Designing a nanobody against hydroxyacylglutathione hydrolase

The surface this nanobody covers on hydroxyacylglutathione hydrolase from Pseudomonadota is mostly helical: a nonpolar patch beside the enzyme's C-terminus, bordered by polar and charged side chains. Nothing here has been tested at the bench, so the structures and all effects on binding are computed predictions.

The target sequence: MLSYNHSNFTVHQLPVLKDNYIYLIEAHASSALIVIDPAEAVSVRRACRELGKPLTHIFNTHHHWDHTDGNQSLKKDFGAVVIGAAHDAERIPGINLKVSEASPPLVDGLNIRVLDVAGHTRGHIAYLLDDALFCGDTLFGAGCGRLFEGTPAQMWQSLQKIAQLDGNTRIYCAHEYTLANLAFAVMVDPENSTLKERLARDSEKRQQDIPTIPSTIEIEKATNPFLRPLDAAFLSAYAAGKAVKPEALAVFTHIRQQKDHF

The starting nanobody: QVQLVESGGGMVQPGGSLRLSCAASGFTFSDYIMSWVRRAPGKGPEWVSVISPRNGITSYADSVEGRFTISRDNAKNTLYLQMNSLKPEDTALYYCARLGGFFGGDSRSYWGQGTQVTVSS

The two are predicted to dock like this:
């Protein structure tokens, strides 16, 4: 369990399954302890014992099993309030409270916003706490989620929304996919020196079993091929080299297709 | 247990060529992105090249593009680096590295022990 300090809370990162991350948010000014996307209950119970605090809330970004399988057991064990998107509510196991951008969850000691970020799934949301974004399977290190229920246009709109956040915002995504994503990224953005440096550093981290997550909005905008269409120089060069319309959505869509067949 | 064993390093004059090999075992080689990484004396790691698991897509660091060629033989579980037009600044310990699998798998990076390449007169 690795821990990352923020001004009003601490984020605890639990690597589970092959490549999932469960996050616990420990409030500094209240007794609130929130789990984000509990893939399993056992690791969360152990972390709660180590922290000496009972779980108070379960936040789901979306309904997939590797984000929700711990919901029912943890709800039973702690009486935790299960929170998920109103639009996704019927698929969120054990849901108590339906939230949206207009109706974010209220938790003592924490300032929480909800972002609608459809693309990977139809009902996908992200939770923004100050300078921490919990974005599930929408944005990864140097990648984005596959489009199971959404369209390229929906995902592109969701990614633009995320990219407008402050550059220092830490990105707590749900999977350790960064190294594989960077290997693809250097093939579609070969002139990007920052990207090549990131690949070298993250290769060394993963050699030592060190997480590459959290990342930041700033580094994702500079290196993530699914955000690079926001850069006019990259957009023009990619479109010309691949004979694609010089429009951000068209380039995004083409990059998504290239990765799906990579 | 993942094993990566590099060979083919040695001393060569500027302008010379070497071919590095990496024998892989303990995992499904064709499921993984493979890479060469080098570490020059007193310096941090430098990514050299990467190759996709199965479709032969490659990328290179600017410093080696046009001179080095990465390839793989999935039937022999072997990764290669053909190094031509070698320069003194190519002197380094060269590591074979397994990156993350695109078909699911272990997200860790595994490096071999490395093979020394020395380019000098």
């Amino acid at each position: 369990m690795l821990s990352y300090n923020h001004s009003n809370f601490t984020v605890h990162q639990l690597p589970v399954l092959k490549d999932n991350y469960i996050y616990l948010i420990e409030a500094h000014a209240s007794s609130a302890l929130i789990v984000i996307d509990p893939a399993e209950a056992v690791s969360v119970r152990r972390a709660c014992r180590e922290l000496g605090k009972p779980l108070t809330h379960i936040f789901n970004t979306h309904h997939h099993w590797d984000h929700t399988d711990g919901n029912q057991s943890l709800k039973k064990d702690f009486g935790a309030v299960v929170i998920g998107a109103a639009h996704d509510a019927e698929r969120i196991p054990g849901i108590n409270l339906k939230v949206s951008e207009a109706s974010p969850p209220l938790v003592d000691g924490l300032n929480i916003r909800v972002l609608d970020v459809a693309g990977h799934t139809r009902g996908h949301i992200a939770y923004l706490l100050d300078d921490a974004l919990f974005c599930g399977d929408t944005l990864f290190g140097a990648g984005c989620g596959r489009l199971f229920e959404g369209t390229p246009a929906q995902m592109w709109q969701s990614l633009q929304k995320i990219a407008q956040l402050d550059g220092n915002t830490r990105i707590y995504c749900a999977h350790e996919y960064t190294l594989a994503n960077l290997a693809f990224a250097v093939m579609v953005d070969p002139e990007n020196s920052t990207l090549k440096e990131r690949l070298a550093r993250d290769s060394e981290k993963r050699q030592q079993d060190i997480p590459t997550i959290p990342s930041t909005i700033e580094i994702e905008k500079a290196t993530n091929p699914f955000l690079r269409p926001l850069d006019a120089a990259f957009l023009s060069a990619y479109a010309a080299g691949k004979a694609v319309k010089p429009e951000a959505l068209a380039v995004f869509t083409h990059i998504r297709q290239q990765k799906d067949h990579f | 247990q993942v094993q990566l064993v590099e060979s083919g390093g040695g001393m060569v004059q500027p302008g010379g060529s070497l071919r590095l090999s990496c024998a892989a075992s303990g995992f499904t080689f064709s499921d993984y992105i493979m890479s060469w990484v080098r570490r020059a004396p007193g310096k941090g790691p430098e990514w050299v090249s990467v190759i996709s698991p199965r479709n032969g897509i490659t990328s290179y660091a600017d410093s080696v593009e046009g001179r080095f060629t990465i390839s793989r033989d999935n039937a022999k579980n072997t990764l290669y680096l053909q190094m031509n037009s070698l320069k003194p600044e190519d002197t380094a310990l060269y590591y074979c590295a397994r990156l993350g699998g695109f078909f699911g798998g272990d997200s860790r990076s595994y490096w071999g022990q490395g093979t020394q390449v020395t380019v000098s007169s």

Numbering runs sequentially along each chain, without an antibody scheme. At the outset, the binder's CDR1 and CDR2 cover target A180, A183, V186, M187 and the terminal F262, while CDR3 reaches across to L179 and R206. The framework also takes part, with W47 against target L199 and A200, and R39 in a salt bridge with target E204. Every mutation is in the binder, and each candidate is compared with the incumbent, the best design so far.

The first candidate, S59F, scores below the starting design. In CDR2, S59 rests against target V186 and M187 and hydrogen bonds to the V186 backbone. Phenylalanine keeps the packing but has no donor for that bond, which may be the cost. Binder W47 also shifts from target V186 and K196 toward S203.

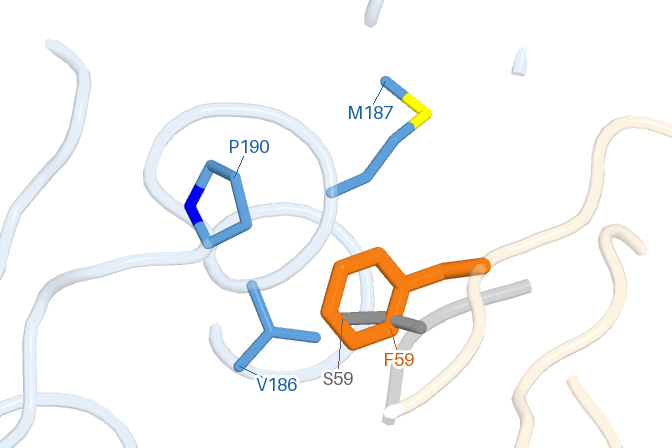
S59F beside target V186, M187 and P190, with the old side chain in gray, the new one in orange and target residues in blue. Each close-up shows one of several predicted models, with close polar atoms joined by dashes; the text follows the consensus of the predictions, so the two can differ.

S59W scores about level with the starting design, which stays the incumbent. Tryptophan, whose ring carries an NH, keeps both the packing and the bond to target V186. Binder W47 shifts just as it does with phenylalanine, so the hydrogen bond looks like the relevant difference, though a new bond from binder N55 to the target H261 backbone could also help.

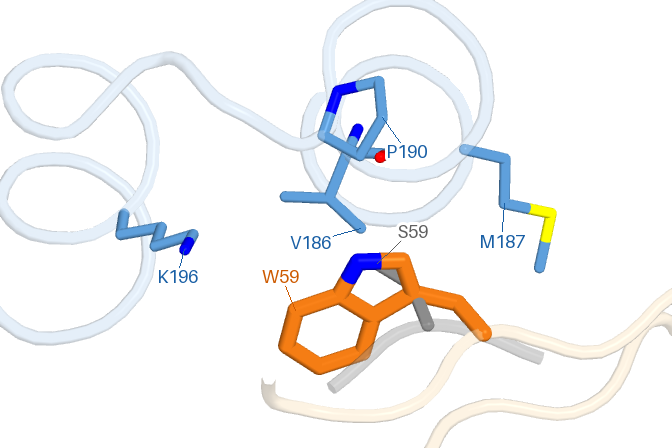
S59W with target V186, M187, P190 and K196.

With L99V, the modelled interaction gets stronger, and this candidate becomes the incumbent. Position 99 in CDR3 lies against target L179 with either side chain. The shorter, still nonpolar valine may fit more comfortably against the helix, but the unchanged contacts do not explain the gain.

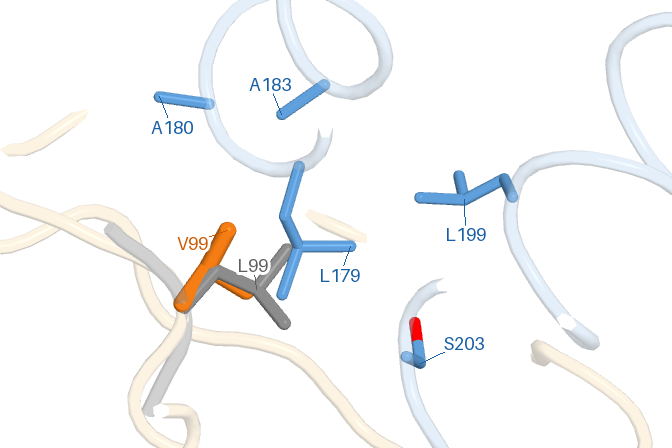
L99V among target L179, A180, A183, L199 and S203.

I57V/F102K/S109T scores far below the incumbent. V57 still touches target M187 and adds F262, but position 102 gives up its aromatic contact with F262, the lysine lying against target Y177 instead. S109 has a backbone-to-backbone hydrogen bond with target R206 and contacts Q207, whereas T109 leaves both for L179. The salt bridge from binder R39 disappears too. CDR3 seems to be displaced, though no single mutation can be blamed.

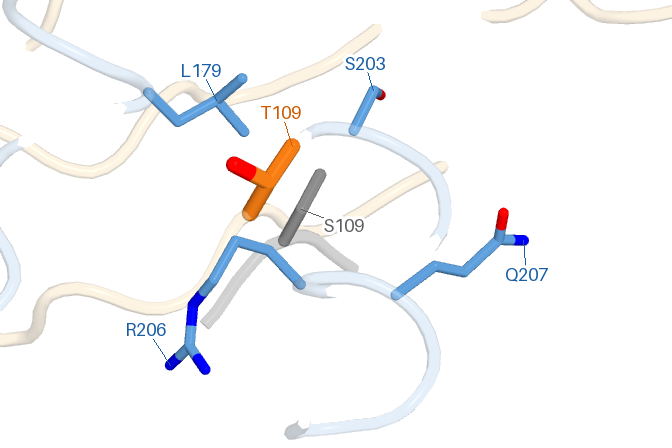
S109T with target L179, S203, R206 and Q207.

For I33M/I57Y/R108K, the modelled interaction is much weaker. In the incumbent, I33 touches target A183 and F262, I57 touches M187, and R108 lies against D209. The candidate cannot be placed reliably on the target, so its contacts are unknown. Crowding by the longer side chains at 33 and 57 is only a guess.

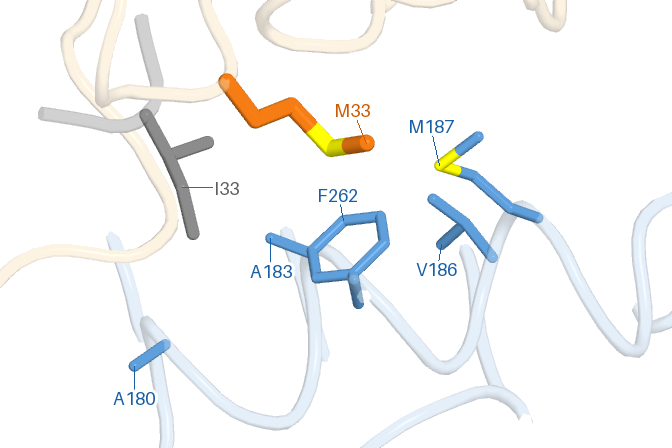
I33M with target A180, A183, V186, M187 and F262.

I57K scores above the incumbent and is carried forward alongside L99V. Both isoleucine and lysine lean on target M187. Lysine's methylene chain can supply nonpolar contact while its charged tip stays in water, which may suit this CDR2 position, but no new contact at 57 accounts for the improvement.

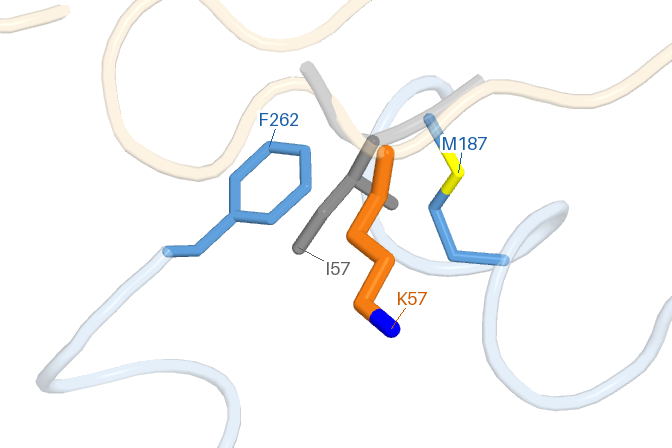
I57K next to target M187 and F262.

S109Y makes the modelled interaction far weaker. The tyrosine touches target L179, R206 and Q207, yet the backbone hydrogen bond that serine makes with R206 is gone. The framework suffers as well: R39 loses target E204, W47 loses A200, and Y60 loses its backbone bond to K196. A large ring here plausibly props the binder away from the helix.

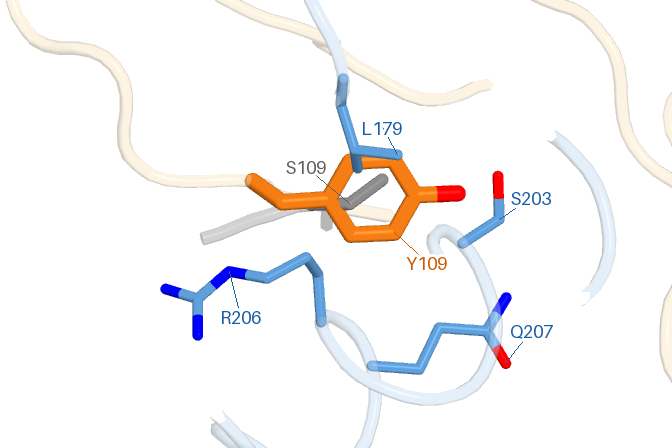
S109Y among target L179, S203, R206 and Q207.

S59W, now on the L99V/I57K background, scores below the incumbent. Tryptophan again covers target V186 and M187, but this time without serine's hydrogen bond to the V186 backbone. Binder W47 moves toward target L179 and S203, and P45 loses touch with target E204. Across the single mutations at 59, the design holds level when the bond survives and slips when it breaks, suggesting that the bond matters more than added bulk.

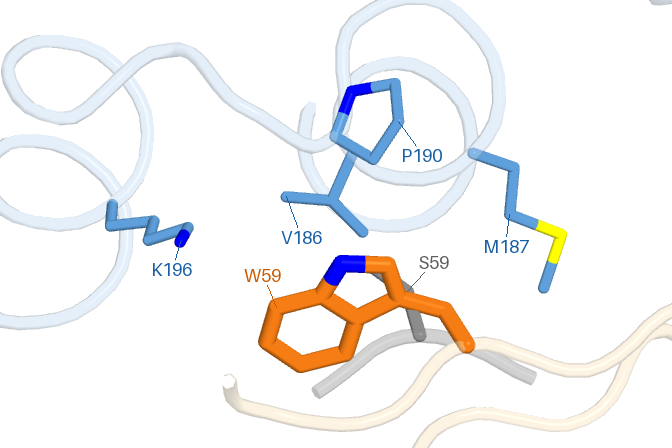
S59W beside target V186, M187, P190 and K196.

F103I leaves the modelled interaction essentially unchanged, and the incumbent keeps F103. Neither side chain at this CDR3 position has a lasting contact with the target, so exchanging one nonpolar group for another probably has little to act on.

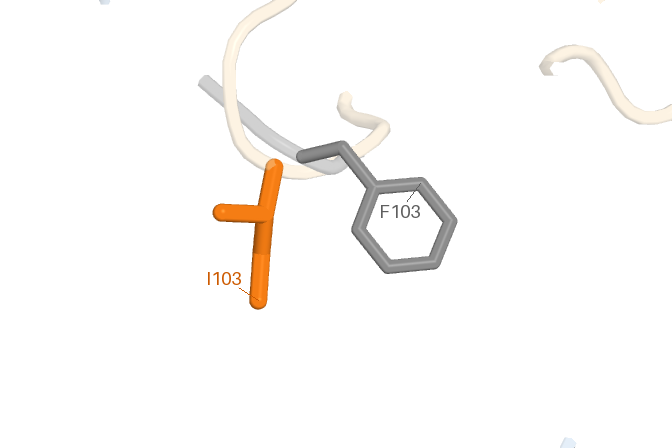
F103I, with no target residue near enough to show.

S52F/G104Y/G105Q scores far above the incumbent and replaces it, with all three mutations retained. Where S52 touches only target F262, F52 spreads over A183, F184, M187 and F262, a nonpolar cluster well suited to an aromatic ring. Binder N55 and K57 now meet F262 too, N55 with a hydrogen bond to its backbone, while I33 lets go of it. In CDR3, both glycines only graze target K18; afterward Q105 rests against it and Y104 has no consistent partner. F52 is the most suggestive change, but this candidate cannot divide the credit.

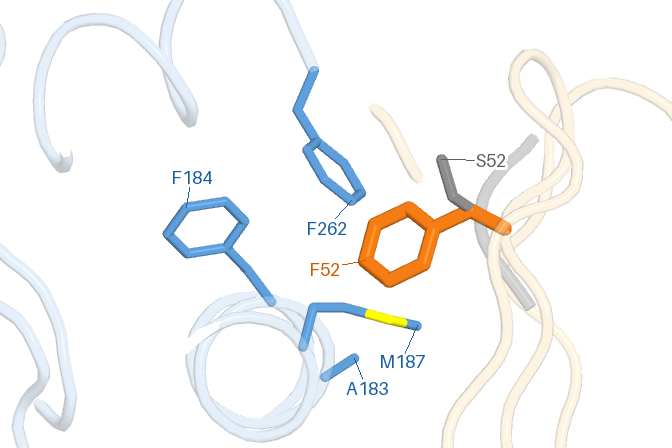
S52F with target A183, F184, M187 and F262.

Under F52K, the modelled interaction gets much weaker. Lysine still reaches target M187 and F262 but loses the ring's contacts with A183 and F184, and binder N55 and K57 both come off F262. Because only one residue changes, this is good evidence that F52 matters in the incumbent. A broad ring presumably fills the site in a way that a flexible, charged chain cannot.

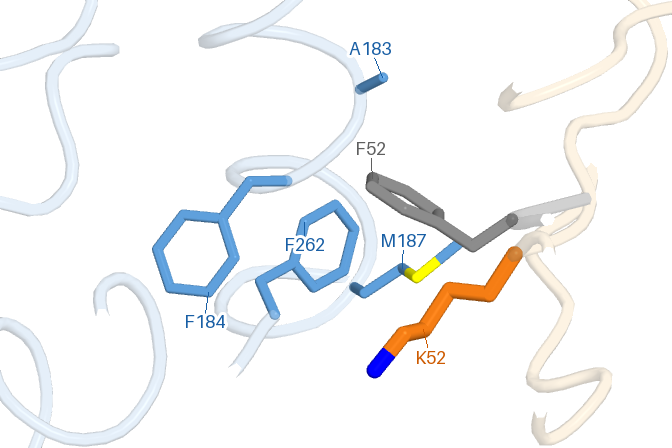
F52K with target A183, F184, M187 and F262.

I33D/K57F/S59L scores far below the incumbent. No dependable bound arrangement emerges, so only the old contacts offer clues. Aspartate would put a charge where I33 meets target A180 and A183, and leucine cannot reproduce the S59 side-chain bond to target V186. Phenylalanine also brings a ring to where K57 meets target M187 and F262. Any of these could contribute.

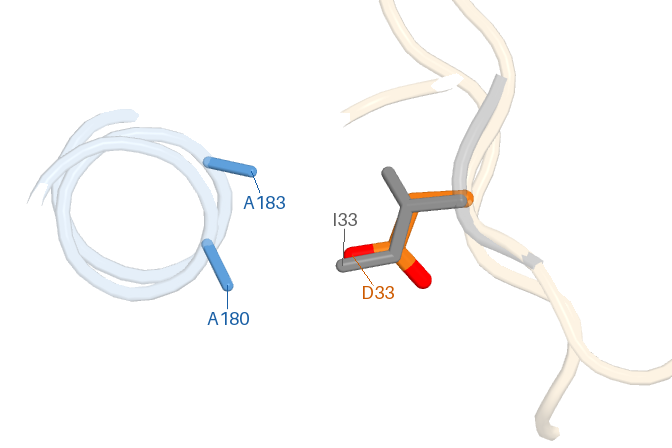
I33D near target A180 and A183, with the variant laid onto the incumbent's pose.

With N55T/Y104Q/S109Y, the modelled interaction weakens sharply. N55 lies against target F262 and bonds to its backbone, whereas T55 merely brushes H261 and F262. Position 104 has no regular partner before or after. Y109 again contacts target L179, R206 and Q207 without the backbone bond to R206, and binder S107 loses its own backbone bond to that residue. This echoes S109Y alone, although the loss at 55 may add to the damage.

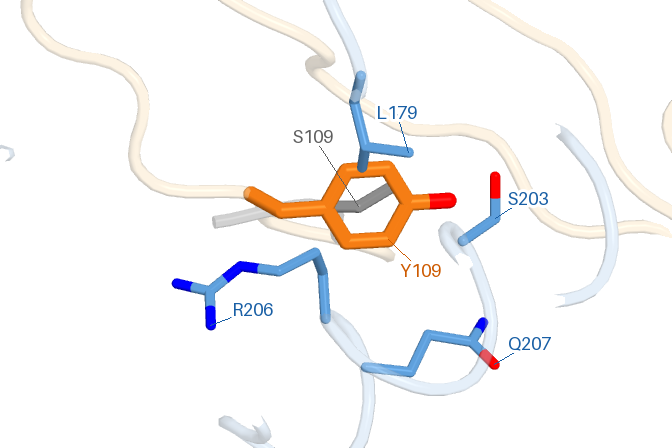
S109Y beside target L179, S203, R206 and Q207.

K57M/T58I/R108W scores far below the incumbent. Beforehand, K57 contacts target M187 and F262, T58 skims M187, and R108 lies along target D209 while bonding to the Q207 backbone. Tryptophan may be a poor substitute for arginine at that polar edge, but the candidate's placement is too uncertain to show new contacts or single out a cause.

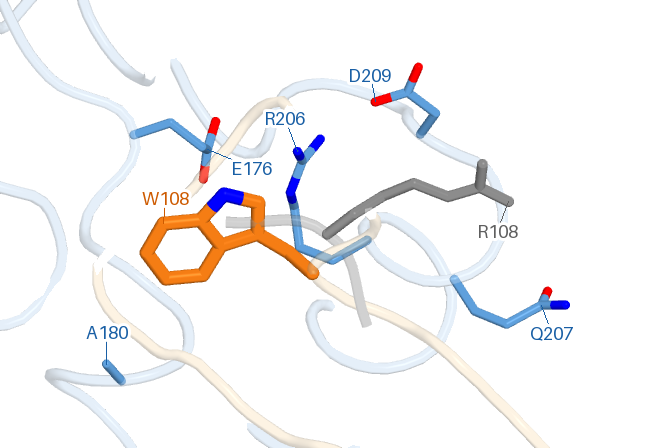
R108W near target E176, A180, R206, Q207 and D209, with the variant laid onto the incumbent's pose.

The best design overall is S52F/I57K/L99V/G104Y/G105Q, which scores far above the starting nanobody and has a confidently predicted interface.

Its sequence: QVQLVESGGGMVQPGGSLRLSCAASGFTFSDYIMSWVRRAPGKGPEWVSVIFPRNGKTSYADSVEGRFTISRDNAKNTLYLQMNSLKPEDTALYYCARVGGFFYQDSRSYWGQGTQVTVSS

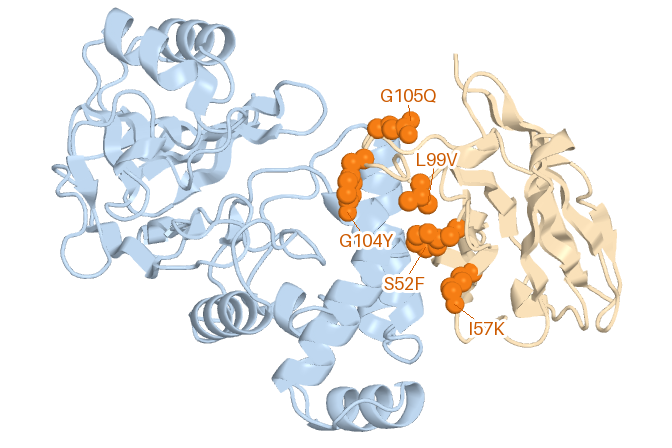
The whole final complex, with the target in pale blue, the binder in pale orange and the side chains that differ from the start as orange spheres.

For this target, the predictions favor nonpolar packing surrounded by hydrogen bonds to the target backbone. They favor phenylalanine at binder position 52 against target A183, F184, M187 and F262, valine over leucine at 99 against L179, and lysine over isoleucine at 57 beside M187. The best design also keeps a nonpolar I33 over target A180 and A183, and has Q105 against target K18, although neither is tested alone.

Around that patch, the favored binder residues are small and polar: N55 bonding to target F262, S59 to V186, and S109, through its backbone, to R206. Binder S107 and R108 hold the polar edge, while framework W47, W111 and the R39 salt bridge hold the helix that carries target E204. The predictions argue against lysine at 52, a bulky ring at 109, and any replacement at 59 that gives up the hydrogen bond.